Changing a minibinder against a Corynebacterium cupin domain-containing protein

The target is a cupin domain-containing protein from Corynebacterium: MDTNSPDTFGAPQRSAGTFTLFDAASAAPEPRPERPAPSAARYLEGDGANLILFTFAPGQRLLEHKAAHPITLQCIEGELLLQCQGETHLLRPGMVAHLTELLPHAVTCEESSSGAKLLLTMLTGERHQ

The starting binder has 81 residues: GKEWLDEMKKRVILETDENEYDFDMEAKVDENDNVDVELEPRPGTKASEEIIEKVKKYLEEMGGDALNVLLEEAYFIFEEQ

Predicted starting complex, target first:
Amino acid sequence: MDTNSPDTFGAPQRSAGTFTLFDAASAAPEPRPERPAPSAARYLEGDGANLILFTFAPGQRLLEHKAAHPITLQCIEGELLLQCQGETHLLRPGMVAHLTELLPHAVTCEESSSGAKLLLTMLTGERHQ
Amino acid sequence: GKEWLDEMKKRVILETDENEYDFDMEAKVDENDNVDVELEPRPGTKASEEIIEKVKKYLEEMGGDALNVLLEEAYFIFEEQ
């Protein structure tokens, strides 16, 4: 059984790395209330993760789907309903949902709400260098 | 005629209780966010014209931005009628 050690990691990494800092609420796209789905923007294709922002107008939904990678879902502003495994969960700012890959889920912004913003972090696990 | 502002070509996989559909999709998005989708079943996929039309409408209703973001890494779950 292999264990992690300096010998199993190979030579030290020489990457300078990258750093990105942003305000998710400010970076979220303009709402598009005239259609059934939220607006979306891919904010960052990073090493190990993709960051995607959705802006929901009242009544909009991301219909049931599943991602090819594990994800986290965080409501940045407002509130959303997350349907997963036959249950409905209220997702408020500060709560974090983690879903393993291929787990079906849907996200709904209720008609009675004022709208919402969602940050999706897709855990791709990519390494550069 | 319409002016198309963006085009995308993506592979789209949709699942139902009974089937998995695998399409080559070509989508065009105009200045008003109207989306026009064309679907071609990939080898091994059999889809009726009715199913193709339902999938087209489903994808067109998402809007171009959501399509672009979700199609690279998501599988859609679709209900046949």

All structures and effects described here come from computation rather than experiment.

With Glu72Arg, the binder is predicted to bind about as well as before. Its loop residue Glu72 has no lasting contact with the target. Arginine forms a salt bridge with target Glu45 but also approaches the positive target Arg42, so attraction and repulsion may cancel. The starting design remains the current lead.

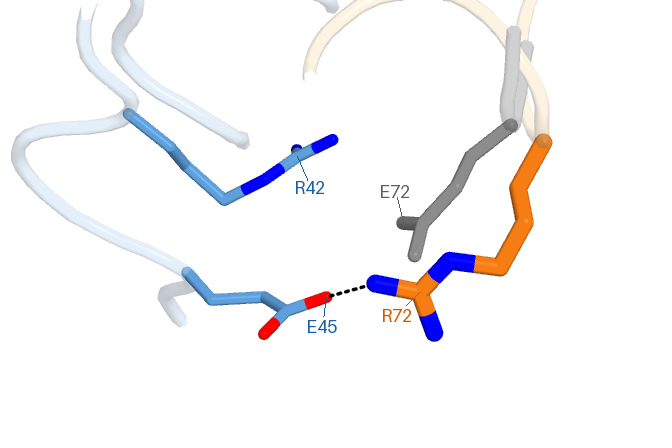
Glu72Arg near target Arg42 and Glu45, with the old side chain gray, the new one orange and target residues blue. Each close-up shows one of several predicted models, with close polar atoms joined by dashes; the text goes by what most predictions agree on, which may be fewer bonds.

The predicted effect of Ala66Glu + Val69Thr on affinity is detrimental. In the binder's second helix, Ala66 grazes target Pro38 and Ala40, while Val69 nestles against target Ala41, Arg42 and Ile52. The mutant cannot be placed reliably on the target. Adding polarity to this partly hydrophobic patch may be costly, but either change could be responsible.

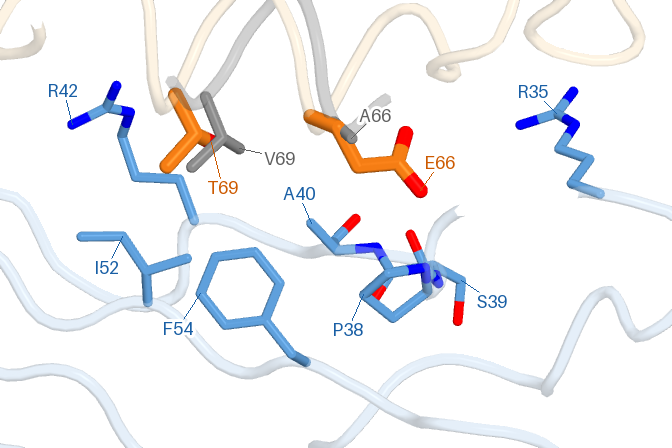
Ala66Glu + Val69Thr near target Pro38, Ala40, Arg42 and Ile52.

Mutant Glu73Leu shows a computed loss in affinity. The binder's loop residue Glu73 hydrogen-bonds to target Asn50, pairs backbones with target Ala68 and rests against target Met122. With leucine, no dependable binding arrangement emerges, suggesting that a hydrophobic side chain cannot replace this acidic one.

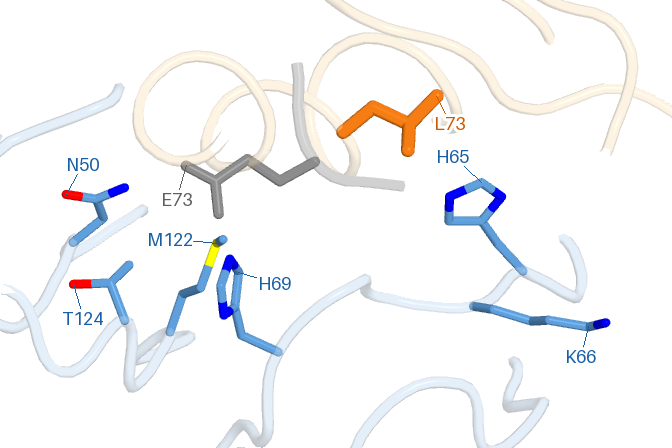
Glu73Leu near target Asn50, His69 and Met122.

Within the binder, Tyr58Phe + Phe76Trp leaves predicted affinity about the same. In the first helix, phenylalanine preserves tyrosine's contact with target Leu63. In the fourth strand, tryptophan lies against target Leu63 and His65, where Phe76 makes only glancing contact with the target. The pair brings no net gain and is not kept.

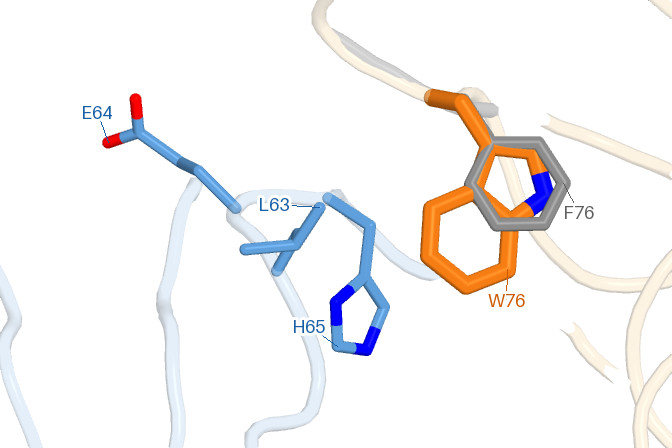
Phe76Trp beside target Leu63, Glu64 and His65.

The Ala66Thr mutant's engagement with the target is predicted to intensify. Where alanine only skims the surface, threonine hydrogen-bonds to target Arg35 and the backbone of target Pro38. Binder Asn68 also gains hydrogen bonds to target Arg42. A small hydroxyl-bearing side chain seems well suited to reaching the target's loop, and this mutant becomes the current lead.

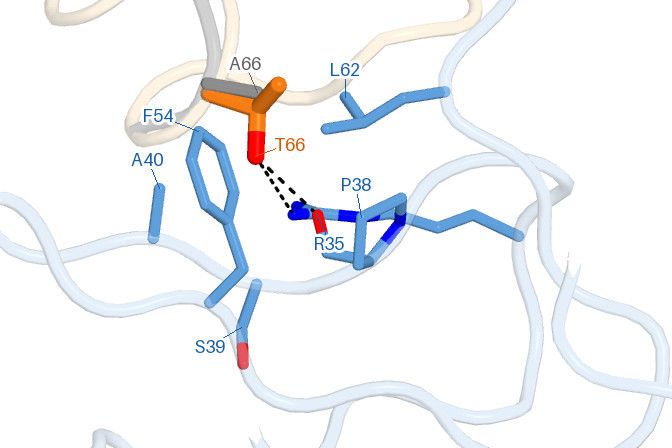
Ala66Thr near target Arg35, Pro38 and Ala40.

Glu72Arg, now made on the Thr66 binder, is expected to leave affinity essentially intact. Here both the old and new side chains lean against target Arg42. Arginine again pairs with target Glu45 at the price of a nearby like charge, and the current lead stands.

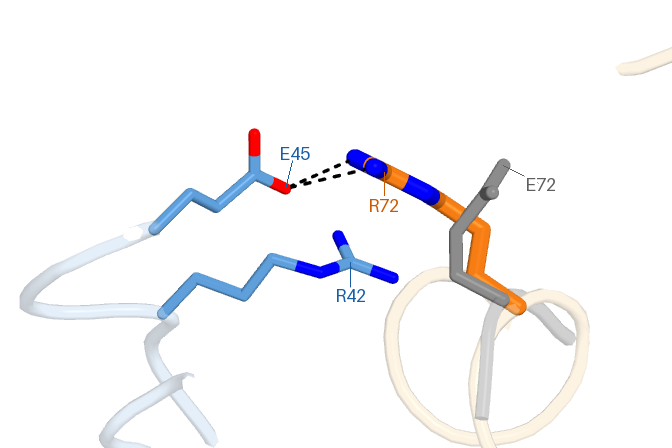
Glu72Arg between target Arg42 and Glu45.

With Glu40Lys + Glu61Phe, the binder is predicted to bind better. Position 40, in its third strand, has no lasting target contact in either form. In the first helix, Glu61 only brushes the target, whereas phenylalanine settles against target Pro36, Ala37, Arg61 and Leu63. Target Arg35 now hydrogen-bonds to binder Asn34 and the backbones of binder Glu60 and Phe61, giving up binder Asp65 and Thr66. Burying the ring is a plausible explanation, though neither change is tested alone. Both enter the current lead.

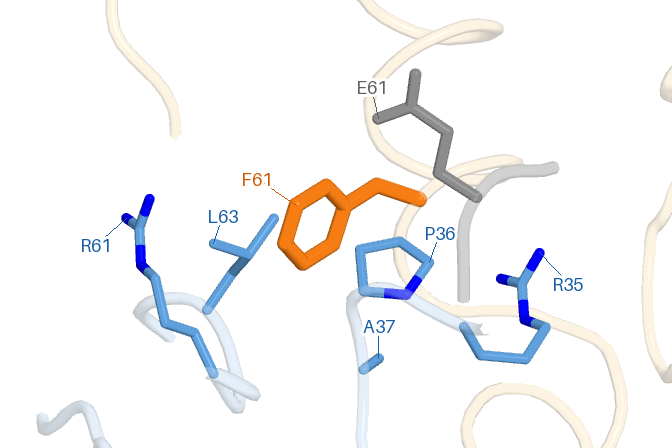
Glu61Phe among target Arg35, Pro36, Ala37, Arg61 and Leu63.

The predicted effect of Leu14Phe + Glu15Ile is strongly detrimental. Both sit in the binder's first strand, where position 14 makes no regular target contact. Isoleucine still touches target Lys66 but cannot form glutamate's salt bridge, and the new hydrogen bonds to target Arg35 disappear. The lost charge pair may matter, as may a disturbance of the fold by phenylalanine.

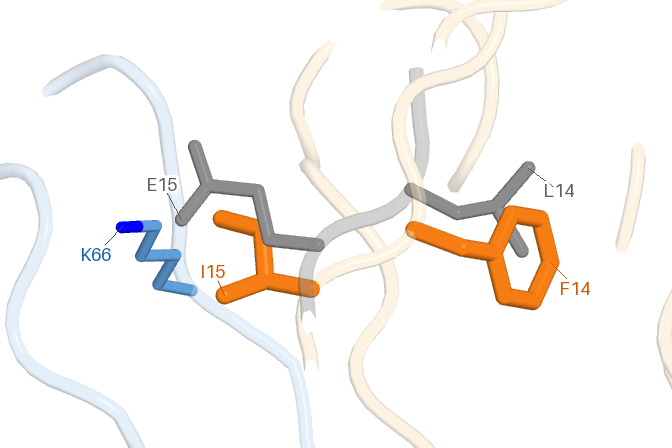
Leu14Phe + Glu15Ile with target Lys66.

Mutant Ala74Ile gives a computed loss in affinity. In the binder's fourth strand, alanine sits lightly against the target, while isoleucine presses on target His65, Lys66, Ala67 and Met122. Binder Val69 loses its contact with target Phe54 as binder Leu70 gains one. The extra bulk may nudge the binder out of its best fit.

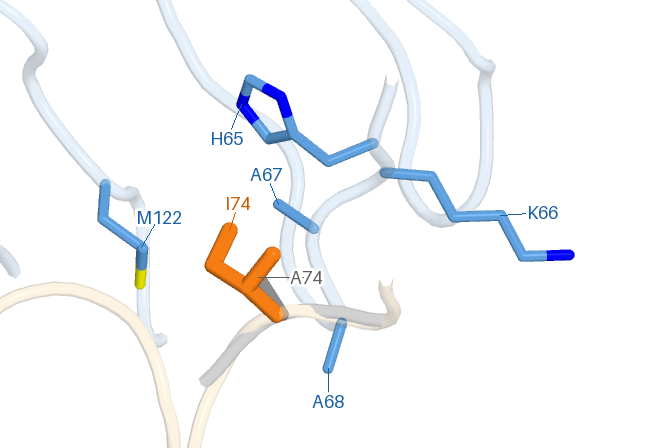
Ala74Ile against target His65, Lys66, Ala67 and Met122.

Within the binder, Val55Ala greatly increases predicted affinity. Neither residue at this position in the first helix has a lasting target contact, and binder Asp65 even loses a hydrogen bond to the backbone of target Ala40. The contacts do not explain the gain; perhaps the smaller side chain lets the helix settle differently. This mutant becomes the current lead.

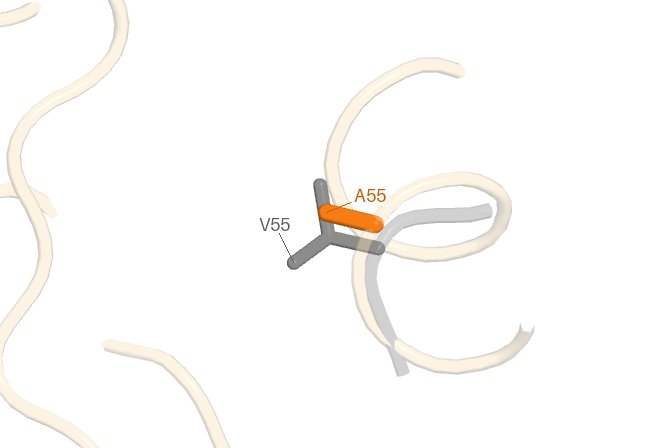
Val55Ala, with no target residue close enough to be drawn.

The Glu73Asp mutant's engagement is predicted to remain about steady. In the current lead, Glu73 forms a salt bridge with target Arg42 and a hydrogen bond with target Asn50, while lying near the like-charged target Glu45. The shorter aspartate loses these interactions but retains target Ala68 and Met122. Those polar bonds thus appear dispensable, at least while the residue stays acidic. The lead keeps glutamate.

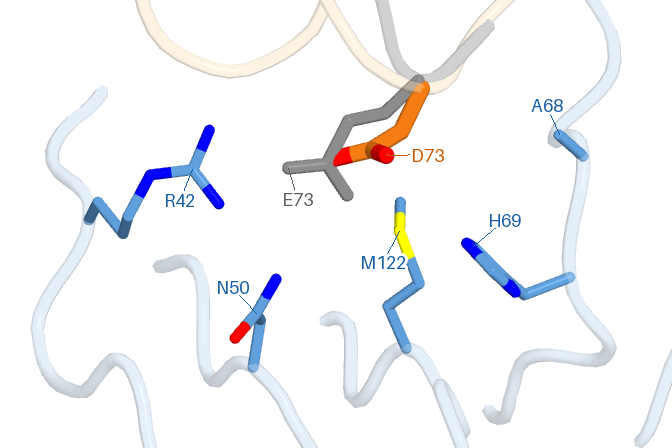
Glu73Asp near target Arg42, Asn50, Ala68 and Met122.

Gly63Trp + Asp65Gly in the binder is expected to lower affinity sharply. At loop position 63, tryptophan, like glycine, only grazes target Arg35. In the second helix, removing Asp65 sacrifices its salt bridge with target Arg32 and its fit against target Ser39 and Ala40. Either change could also upset the backbone, since glycine often enables turns but destabilizes helices.

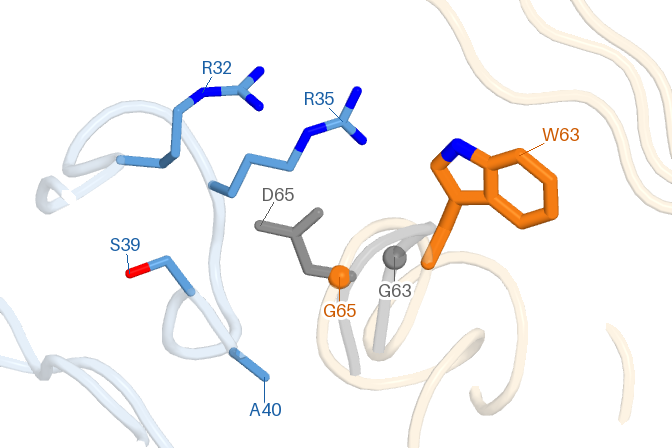
Gly63Trp + Asp65Gly near target Arg32, Arg35, Ser39 and Ala40.

With Glu73Ala, the binder is predicted to bind far worse. Alanine retains target Ala68 and Met122 and loses the bonds to target Arg42 and Asn50, just as aspartate does, so local contacts do not explain the difference. Farther away, target Arg35 trades its hydrogen bonds for salt bridges with binder Asp33 and Asp65. Taken together, the leucine, aspartate and alanine mutants suggest that negative charge at position 73 matters more than any particular bond.

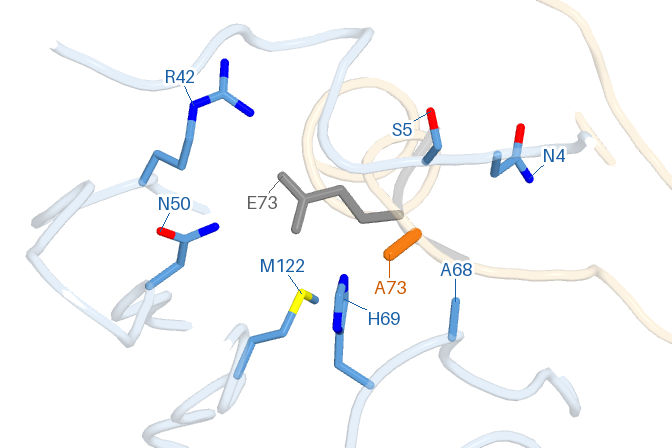
Glu73Ala near target Arg42, Asn50, Ala68 and Met122.

The predicted effect of Tyr58Glu is strongly detrimental. In the current lead, the tyrosine lies against target Leu63 and hydrogen-bonds to the backbone of target Glu64. Glutamate holds neither contact, and target Arg35 again changes partners. A charged side chain probably makes a poor substitute for a ring covering leucine.

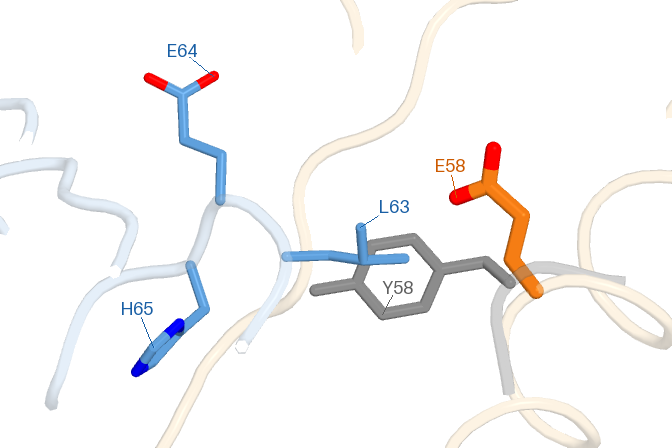
Tyr58Glu near target Leu63, Glu64 and His65.

Mutant Asn32Glu shows no appreciable change in computed affinity. Either residue in this binder loop only brushes target Arg32 and Arg35. No salt bridge forms, which may be why the added charge earns nothing, and the current lead stays.

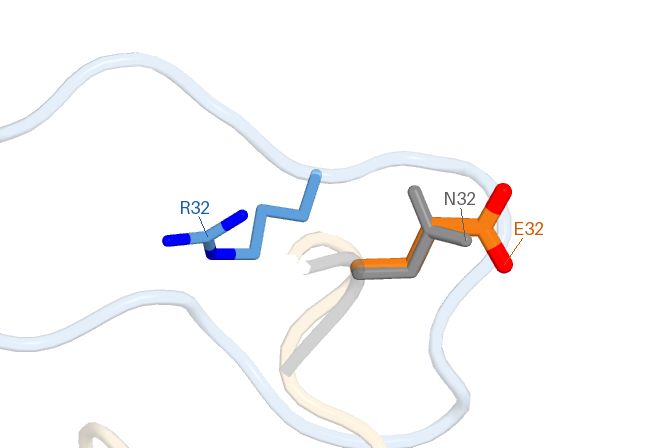
Asn32Glu near target Arg32.

Within the binder, Asp65Glu + Ala74Glu decreases predicted affinity. Glu65 preserves the salt bridge with target Arg32 and hydrogen-bonds to the backbone of target Ala40, but leaves target Ser39. Glu74 hydrogen-bonds to the backbone of target Ala67 and meets target Met122. Crowding at position 74 would agree with the isoleucine result, although the two changes cannot be separated.

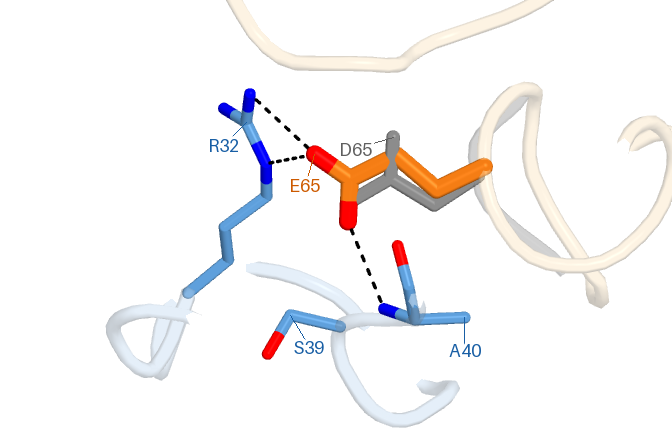
Asp65Glu near target Arg32, Ser39 and Ala40.

The Glu15Arg + Tyr58Trp mutant's engagement is predicted to fade markedly. Arginine loses the salt bridge to target Lys66, as expected when an acid becomes a base. Tryptophan still covers target Leu63 but lacks tyrosine's hydrogen bond to the backbone of target Glu64. Either loss could contribute.

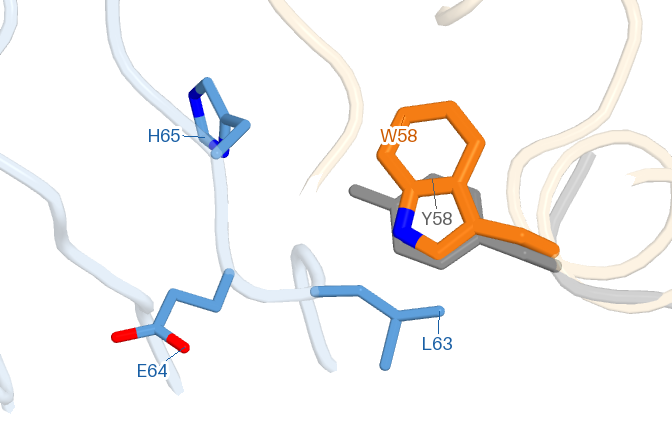
Tyr58Trp near target Leu63, Glu64 and His65.

Val69Phe in the binder is expected to lower affinity. Valine fits among target Ala40, Ala41, Arg42, Ile52 and Phe54. Phenylalanine keeps the backbone hydrogen bond to target Arg42 but no longer contacts target Ile52 or Phe54, and binder Asp65 and Thr66 lose interactions too. The ring seems too large for this hollow.

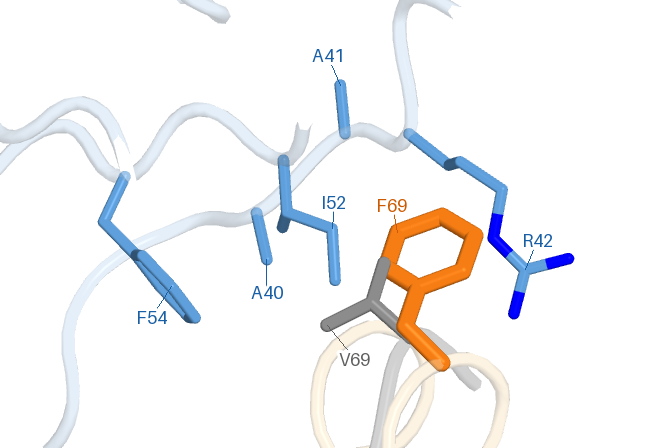
Val69Phe among target Ala40, Ala41, Arg42, Ile52 and Phe54.

With Ala74Trp + Ile77Trp, the binder is predicted to bind worse. Trp74 spreads across the target, reaching Ile71 and Leu120 there. Further along the fourth strand, Trp77 keeps its backbone pairing with target Glu64 but loses isoleucine's contacts with target His65, Lys66 and Pro104. Either bulky ring may spoil the fit of this strand.

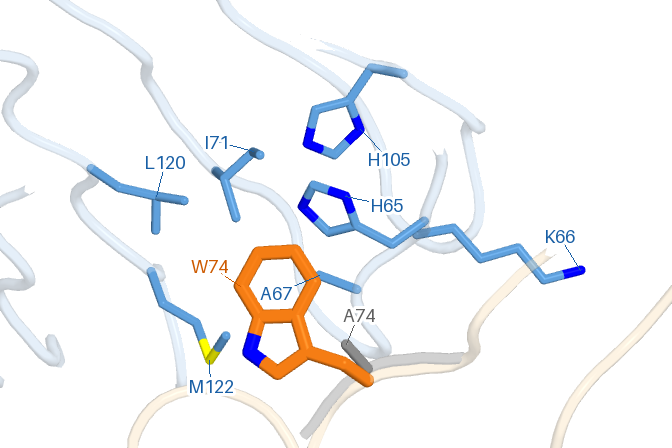
Ala74Trp near target His65, Lys66, Ile71, Leu120 and Met122.

The best design overall carries Glu40Lys + Val55Ala + Glu61Phe + Ala66Thr. It has a confidently modelled interface and is predicted to bind far better than the starting binder.

Its sequence is: GKEWLDEMKKRVILETDENEYDFDMEAKVDENDNVDVELKPRPGTKASEEIIEKAKKYLEFMGGDTLNVLLEEAYFIFEEQ

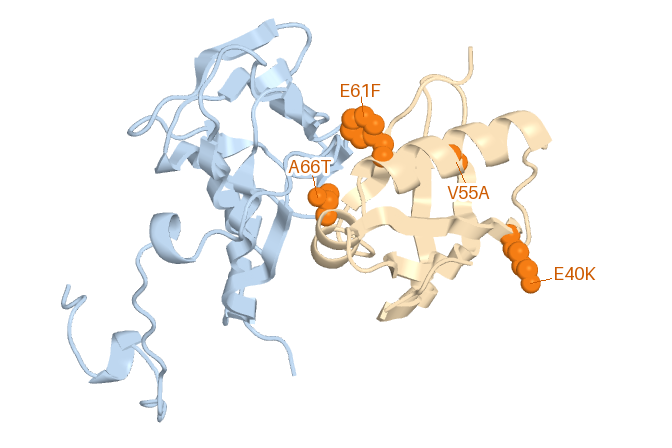
The final complex, with the target pale blue, the binder pale orange and side chains that differ from the start as orange spheres.

The predictions favor a binder whose Glu73, Tyr75 and Ile77 pair backbones with target Ala68, Lys66 and Glu64. Along this stretch they prefer an acidic residue at binder position 73 and a small one at 74, since every mutant that enlarges it fares worse. Glu15 opposite target Lys66 and Ile77 near target Pro104 also look worth keeping, though both are only changed alongside another residue.

In the binder's helices, the predictions favor aromatic side chains at 58 and 61 around target Leu63, threonine at 66 beside target Pro38, and compact valine at 69 against target Ile52 and Phe54. Asp65 supplies a partner for target Arg32, and alanine at 55 helps without direct contact. Binder positions 32 and 72 tolerate the changes tried. The things to avoid are a nonpolar residue at 73, an acid at 58, and extra bulk at 69 or 74, even when a larger side chain touches more of the target.